Target, a phosphoribosyltransferase domain-containing protein from Micromonosporaceae: MSASWWTAFRDGLTDLVLPTDCAGCGAERVPLRIGVCPACVVALEGLTPFHTAPSPRPAGLPPLVAMGPYAGPLRGALLAYKERGHHRLAPPMGALLAVAVAELTAAASDQPVTLVPVPSTPSAARARHGDHMMRLAGHAVRRLRATGRHAELVQPLRAGRRPDSASLDTTERVTAAESSLRVRAAGISVYRHRPMMRGTLVVVDDIVTTGATLAAVTRRLREADMQVAGVAVLAATRLRRSARERRRTPLPGSQVNDSLSRTRDDGRASAG

Starting design, a 67-residue minibinder: SRGPFREWMFKEYKGMPQDEIDRLLGDHLTPEQLREFRRILRETKDPDEFIRRLHAWHARVLRERAQ

Here is the predicted structure of the unmutated complex.
Amino acid sequence: MSASWWTAFRDGLTDLVLPTDCAGCGAERVPLRIGVCPACVVALEGLTPFHTAPSPRPAGLPPLVAMGPYAGPLRGALLAYKERGHHRLAPPMGALLAVAVAELTAAASDQPVTLVPVPSTPSAARARHGDHMMRLAGHAVRRLRATGRHAELVQPLRAGRRPDSASLDTTERVTAAESSLRVRAAGISVYRHRPMMRGTLVVVDDIVTTGATLAAVTRRLREADMQVAGVAVLAATRLRRSARERRRTPLPGSQVNDSLSRTRDDGRASAG
Amino acid sequence: SRGPFREWMFKEYKGMPQDEIDRLLGDHLTPEQLREFRRILRETKDPDEFIRRLHAWHARVLRERAQ
């Protein structure tokens, strides 16, 4: 009877009772209440924002800035935050989102900025113990204010039940996502009656995949006479690298080894 | 926007009750590793010093576990 069998059994029980891995690097068993190790903190602070777009690009998608690829420490932190209950990550993740917002709006940095989070469905909010994008957007606003920017948050839309769209093309995905979005009159009223909120309008989300939801949100806001200047996200999923590399400079830091060879295996297709 | 993760980490660890540190970390660290962690918390005064020392400590813990 080998000692390795007992060791494997005991290690499995430790994982079930006390999941203490670093969310960023995943493999280490250091008990970190905070959810990320110091090395991953350094890596996340080294991310720089970059302009990007899904391929194919949904019609009407405004300019988009991401903080990094959906890989490595950023992917791990996002999964821990949105799926594993590490809600204490909201402040620094929100501050990272604020960097993307600032980059997107650099040409208008003297104007107010209003963030519109992509709405969560009621079922997604229950599964994550609250609206994860509202939390991130709130912390992004706080960070923007701390750096001297006039920043506000509005929630002009709500999401209803959305039919399965896995087999749909890009245009059909946008239409399906749009049909699930409803205007919240109170949110529109707040935006229109607060002059400080009528500056630069930015839609925010955690991860961009196909961009279908982002395009749908943008179209619904436009129909309500709310013009979207751009979209800021934390992570962009892997697209074919050769097409992106021909059109722009490689990202500093996190794009050094753009080896995101996997397809979308995170199960978050509706996030795009 | 300079260093929001290290500022947050420093604030979170500095705010932890000492009995919570024992509960969360005690079963996963040797007594010596835990003493070093507590010393870093006690002695560091700013986020930049904290992250440097915590990073070195964490790397040492990982090497010791690989043995």

The site comprised the target's loop at Arg29–Cys37, its helix at Pro38–Glu45, and a neighbouring surface around Pro92 and Arg143. The binder engaged it mainly through helices 1 and 4. All structures and outcomes were model predictions, untested by experiment. Each trial applied swaps to the reference, the best binder so far, initially the starting design.

Trial 1 introduced p.Ser1Met + p.Pro4His + p.Leu25Arg. Ser1 had no stable partner, Pro4 lay against target Ala95 and Arg143, and Leu25 against target Pro31. Predicted binding deteriorated sharply. No reliable pose emerged; polar side chains may have suited these nonpolar contacts poorly, but no swap was isolated.

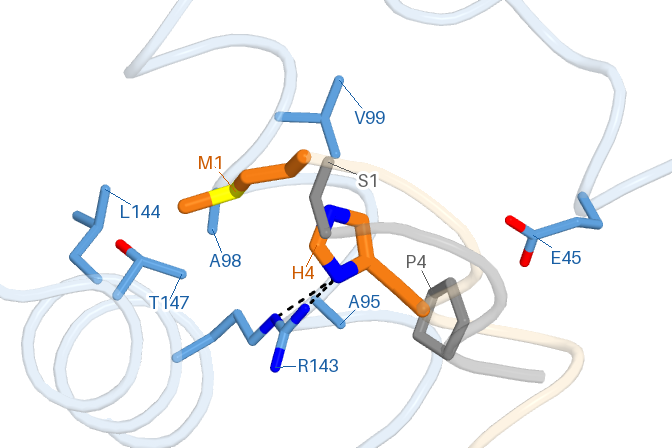
p.Ser1Met + p.Pro4His near target Glu45, Ala95 and Arg143, with old side chains gray, new ones orange and target residues blue. Dashes in these pictures mark polar contacts in a single prediction; the text follows the consensus of the predictions, so the two can differ.

Trial 2, p.Val61Ile, enlarged a helix 4 residue that made no lasting target contact. Computed affinity roughly matched the reference, which was retained. Isoleucine also found no partner, probably explaining the indifference.

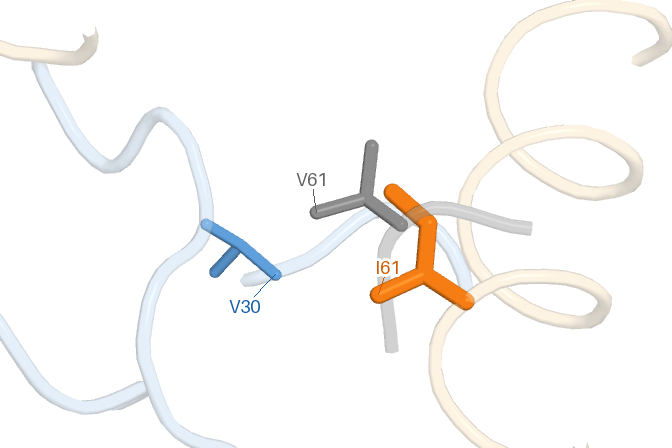
p.Val61Ile near target Val30.

Trial 3, p.Pro4Val, replaced the helix 1 proline resting on target Ala95 and Arg143. Modelled complex formation seemed essentially unaffected, and the swap was not adopted. Valine touched target Pro92 and Ala95, while binder His58 lost target Pro38. One compact nonpolar residue apparently substituted for another.

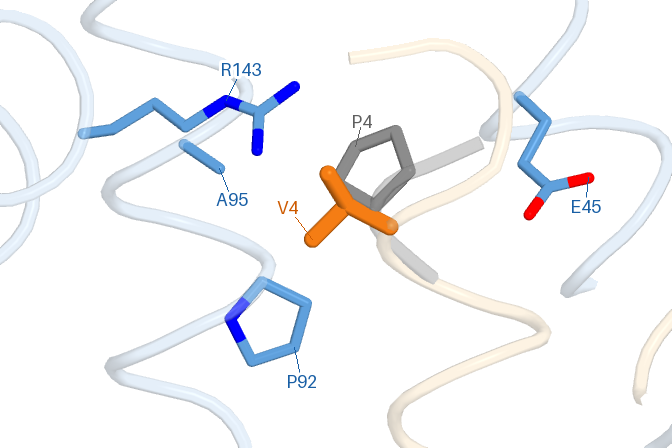
p.Pro4Val with target Glu45, Pro92, Ala95 and Arg143.

Trial 4 combined p.Arg6Gln + p.Ile51Arg + p.Val61Ala. Arg6 formed a salt bridge with target Glu45, Ile51 contacted target Pro38 and Val41, and Val61 had no regular partner. Together, the swaps appeared to strongly disfavor predicted binding. The pose was unresolved. Removing a charge pair or placing charge on a hydrophobic patch could each have contributed.

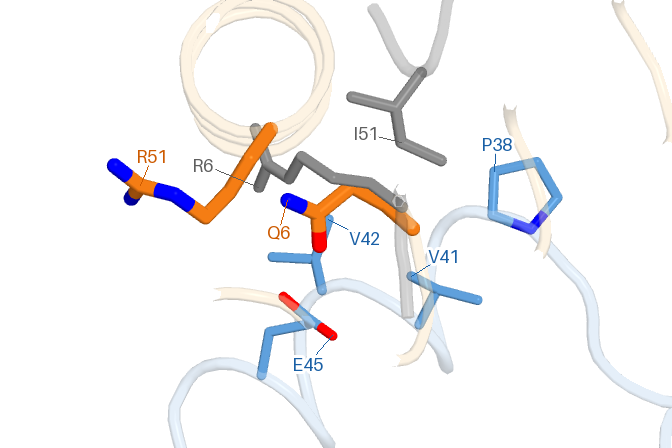
p.Arg6Gln + p.Ile51Arg with target Pro38, Val41, Val42 and Glu45.

Trial 5, p.His28Lys, altered a helix 2 residue lying against target Pro31. It made for a binder predicted to be about as good, and the reference stood. Lysine lost that contact and approached the like-charged target Arg29, suggesting a tolerant position.

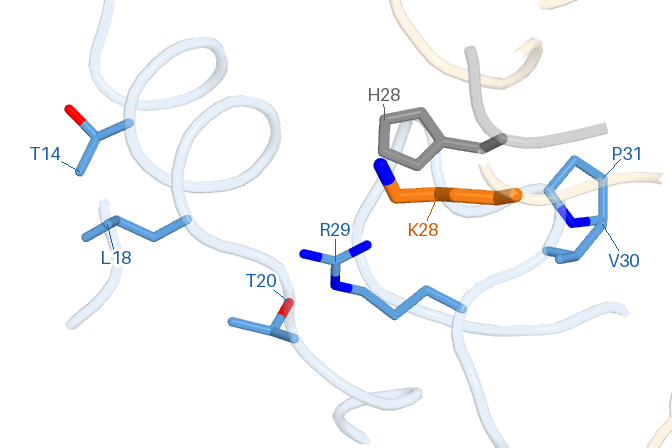
p.His28Lys with target Arg29, Val30 and Pro31.

Trial 6 introduced p.Phe5Leu + p.Tyr13Leu + p.Met16Asn. Phe5 occupied a hydrophobic pocket including target Val41, Leu44, Pro92 and Leu96; Tyr13 grazed target Leu32 and Arg33, and Met16 leaned on Arg33. The complex was expected to be much less stable. No dependable pose was obtained, and the loss could not be assigned to any one swap.

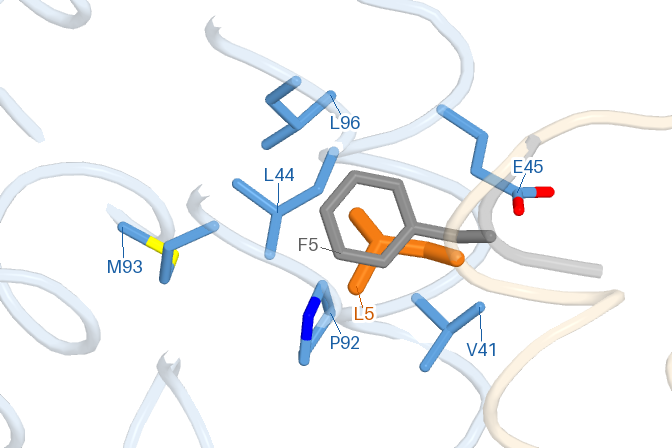
p.Phe5Leu with target Val41, Leu44, Pro92 and Leu96.

Trial 7, p.Glu20Leu, removed the helix 2 carboxylate paired with target Arg33. Relative to the reference, predicted binding deteriorated. The pose became uncertain, plausibly because leucine could not offset the arginine's charge.

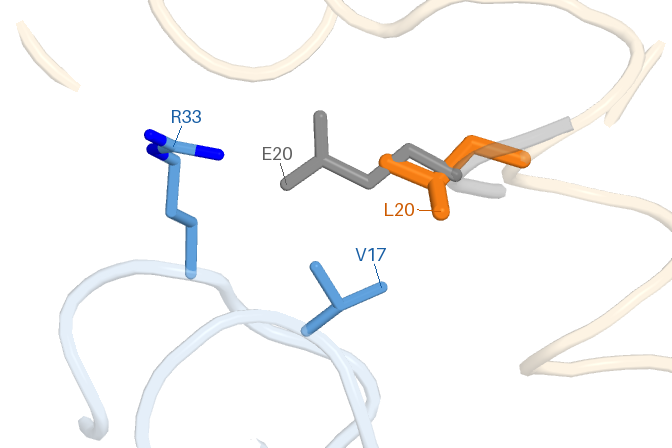
p.Glu20Leu with target Val17 and Arg33.

Trial 8 combined p.Phe5Tyr + p.Leu25Val + p.Leu54Ile. Phe5 filled the target's Leu44/Leu96 pocket, while Leu25 and Leu54 covered target Pro31 and Pro38, respectively. Computed affinity fell far below the reference, without a trustworthy pose. A buried hydroxyl or β-branched residues within helices were possible, unseparated causes.

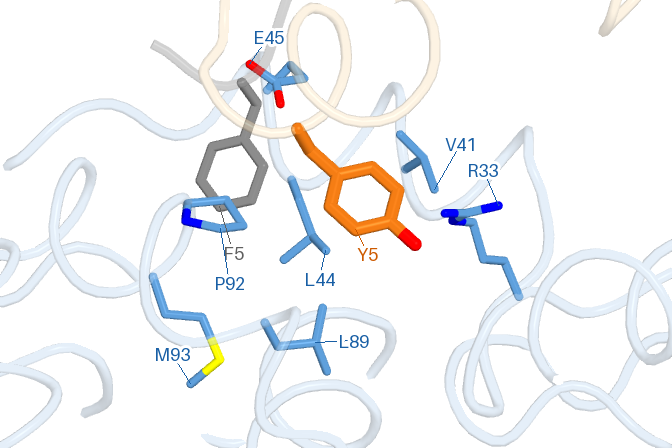
p.Phe5Tyr with target Val41, Leu44, Pro92 and Met93.

Trial 9 introduced p.Tyr13Lys + p.Leu24Ala + p.Leu62Asn. The original residues only brushed the target: Tyr13 at Leu32 and Arg33, Leu24 at Pro31 and Arg33, and Leu62 at Glu28 and Val30. The set seemed to strongly disfavor modelled complex formation and gave no clear pose. Such light contacts did not explain the loss; repulsion from Arg33 or weakened packing within the binder might have contributed.

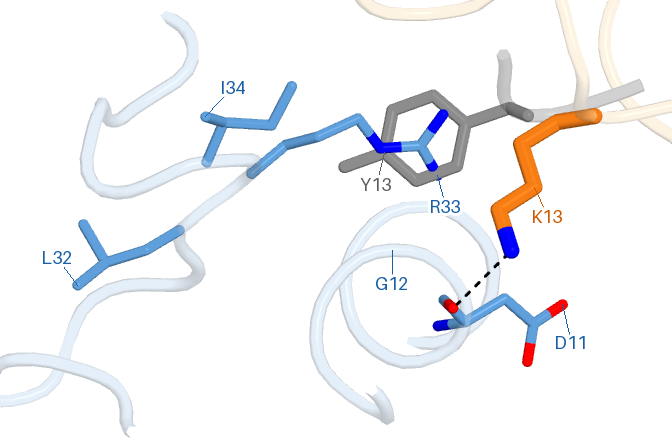
p.Tyr13Lys with target Leu32, Arg33 and Ile34.

Trial 10, p.Met9Phe, changed a helix 1 residue seated against target Ile34 and Val41. Taken on its own, it appeared to disfavor predicted binding. The binder could not be placed reliably, perhaps because a rigid ring fitted poorly where flexible methionine had lain.

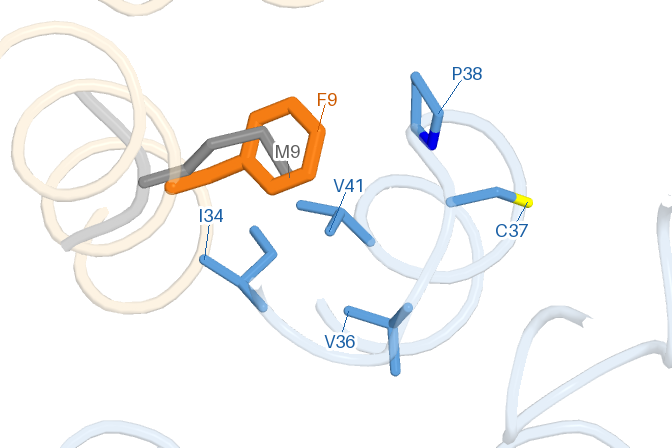
p.Met9Phe with target Ile34, Pro38 and Val41.

Trial 11, p.Trp8Ile, replaced a helix 1 indole that contacted target Ile34, Arg88, Leu89 and Pro92 and hydrogen-bonded to the Arg88 backbone. It made for a far better predicted binder, which became the reference. Isoleucine touched target Ile34, Pro91 and Pro92. Binder Pro4, Phe5 and Tyr13 gained contacts with target Glu45, Val36 and Arg33, respectively, while binder Met9 lost target Val41 and binder Glu12 lost target Ile34. The smaller side chain may have let the helix settle more favorably, outweighing the lost hydrogen bond.

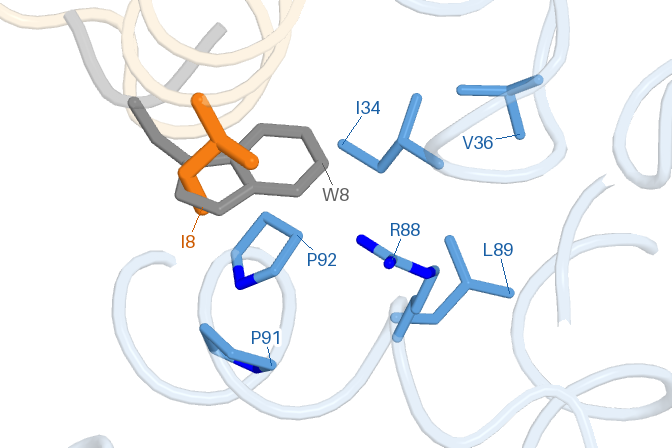
p.Trp8Ile with target Ile34, Arg88, Leu89, Pro91 and Pro92.

Trial 12, p.Pro4Ile, revisited the proline, now against target Glu45, Pro92 and Ala95. The complex was expected to be far less stable than the new reference, and its pose was undetermined. Since valine had been tolerated, isoleucine may have exceeded the available space, although the two were tested in different backgrounds.

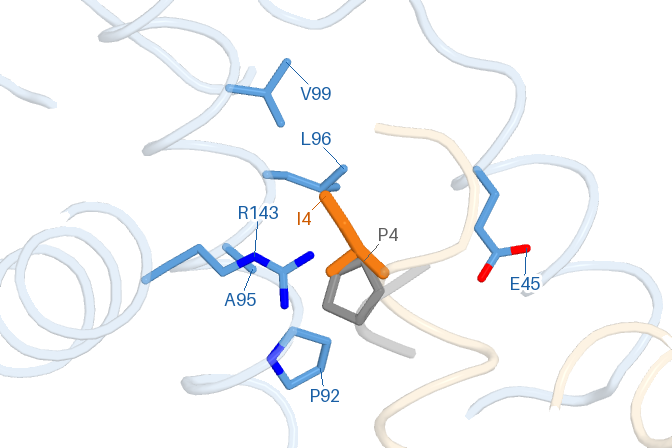
p.Pro4Ile with target Glu45, Pro92, Ala95 and Arg143.

Trial 13 combined p.Ile8Gln + p.Glu20Gln + p.His58Lys. Ile8 contacted target Ile34, Pro91 and Pro92; Glu20 had no persistent partner in this reference; His58 lay on target Val30, Cys37 and Pro38. Predicted binding deteriorated severely, leaving no credible pose. Glutamine and lysine probably matched those nonpolar surfaces poorly, though individual effects were unknown.

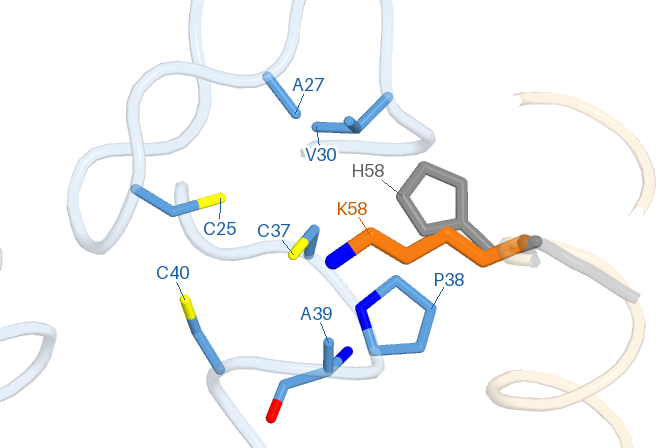
p.His58Lys, overlaid on the earlier design's pose, with target Val30, Cys37 and Pro38.

Trial 14, p.Leu54Ala, shortened a helix 4 side chain resting on target Pro38. Computed affinity decreased relative to the reference. Alanine still reached Pro38, and binder Phe37 and Trp57 gained target Pro31, but these contacts apparently did not replace leucine's hydrophobic bulk.

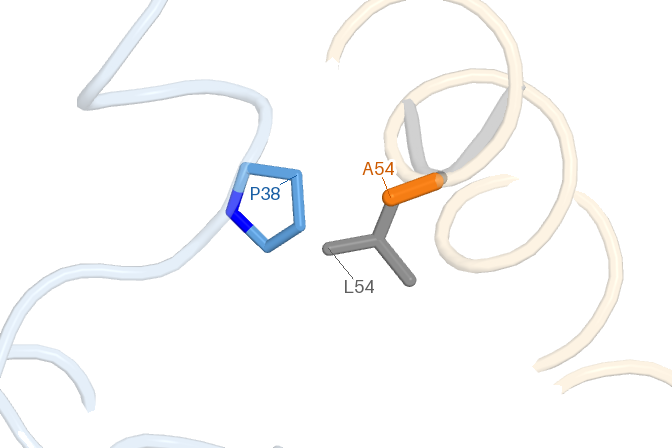
p.Leu54Ala with target Pro38.

Trial 15 introduced p.Phe5Leu + p.Ile51Leu + p.His55Val. Phe5 filled its pocket, now also reaching target Ile34 and Val36; Ile51 contacted target Pro38 and Val41, and His55 target Pro38 and Ala39. The set seemed to favor modelled complex formation and became the reference. Leu5 retained target Leu44, Glu45, Pro92 and Leu96, including a backbone hydrogen bond to Glu45. Leu51 added target Val42, and Val55 kept only Pro38. Binder Pro4 exchanged target Glu45 for Arg143, binder Ile8 lost target Pro92, and binder Glu12 lost its salt bridge to target Arg88 while packing against Arg33. Aliphatic side chains may have fitted these surfaces better, but none could be credited individually. The result suggested that p.Phe5Leu alone had not caused the loss in trial 6, although the background differed.

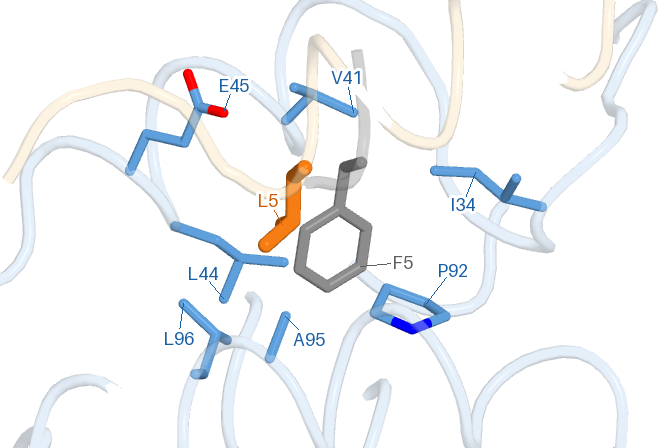
p.Phe5Leu with target Leu44, Glu45, Pro92 and Leu96.

The best design carried p.Phe5Leu + p.Trp8Ile + p.Ile51Leu + p.His55Val and was predicted, with a confident interface, to bind far better than the start: SRGPLREIMFKEYKGMPQDEIDRLLGDHLTPEQLREFRRILRETKDPDEFLRRLVAWHARVLRERAQ

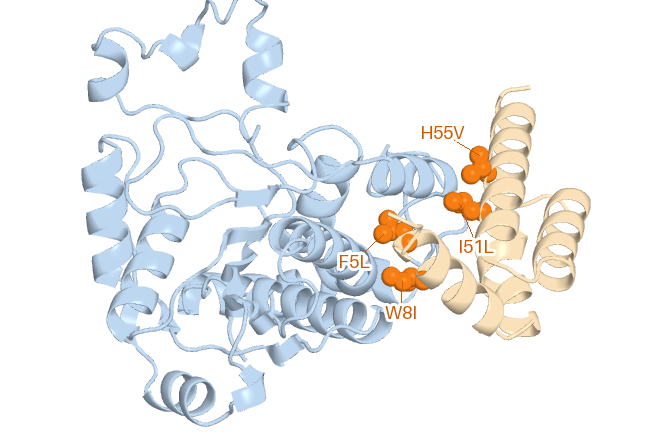
The final complex, with the target pale blue, the binder pale orange and side chains differing from the start as orange spheres.

Overall, the predictions favored hydrophobic side chains of moderate size: binder Leu5 in the target's Leu44/Pro92/Leu96 pocket, and Leu51, Leu54 and Val55 over target Pro38. Isoleucine was strongly preferred to tryptophan at binder position 8, although it kept no steady contact in the final model. Binder Leu25 and Trp57 covered target Pro31, and binder His58 covered target Val30, Cys37 and Pro38. Complementary charges surrounded this core, with binder Arg6 pairing with target Glu45, Glu7 with target Arg143, and Glu12 and Glu20 with target Arg33. In the binder, the predictions favored keeping position 4 compact and avoiding phenylalanine at 9, leucine at 20 and alanine at 54. Polar or charged replacements on the hydrophobic patches also looked unfavorable, mostly on evidence from combined swaps, whereas positions 28 and 61 allowed some variation.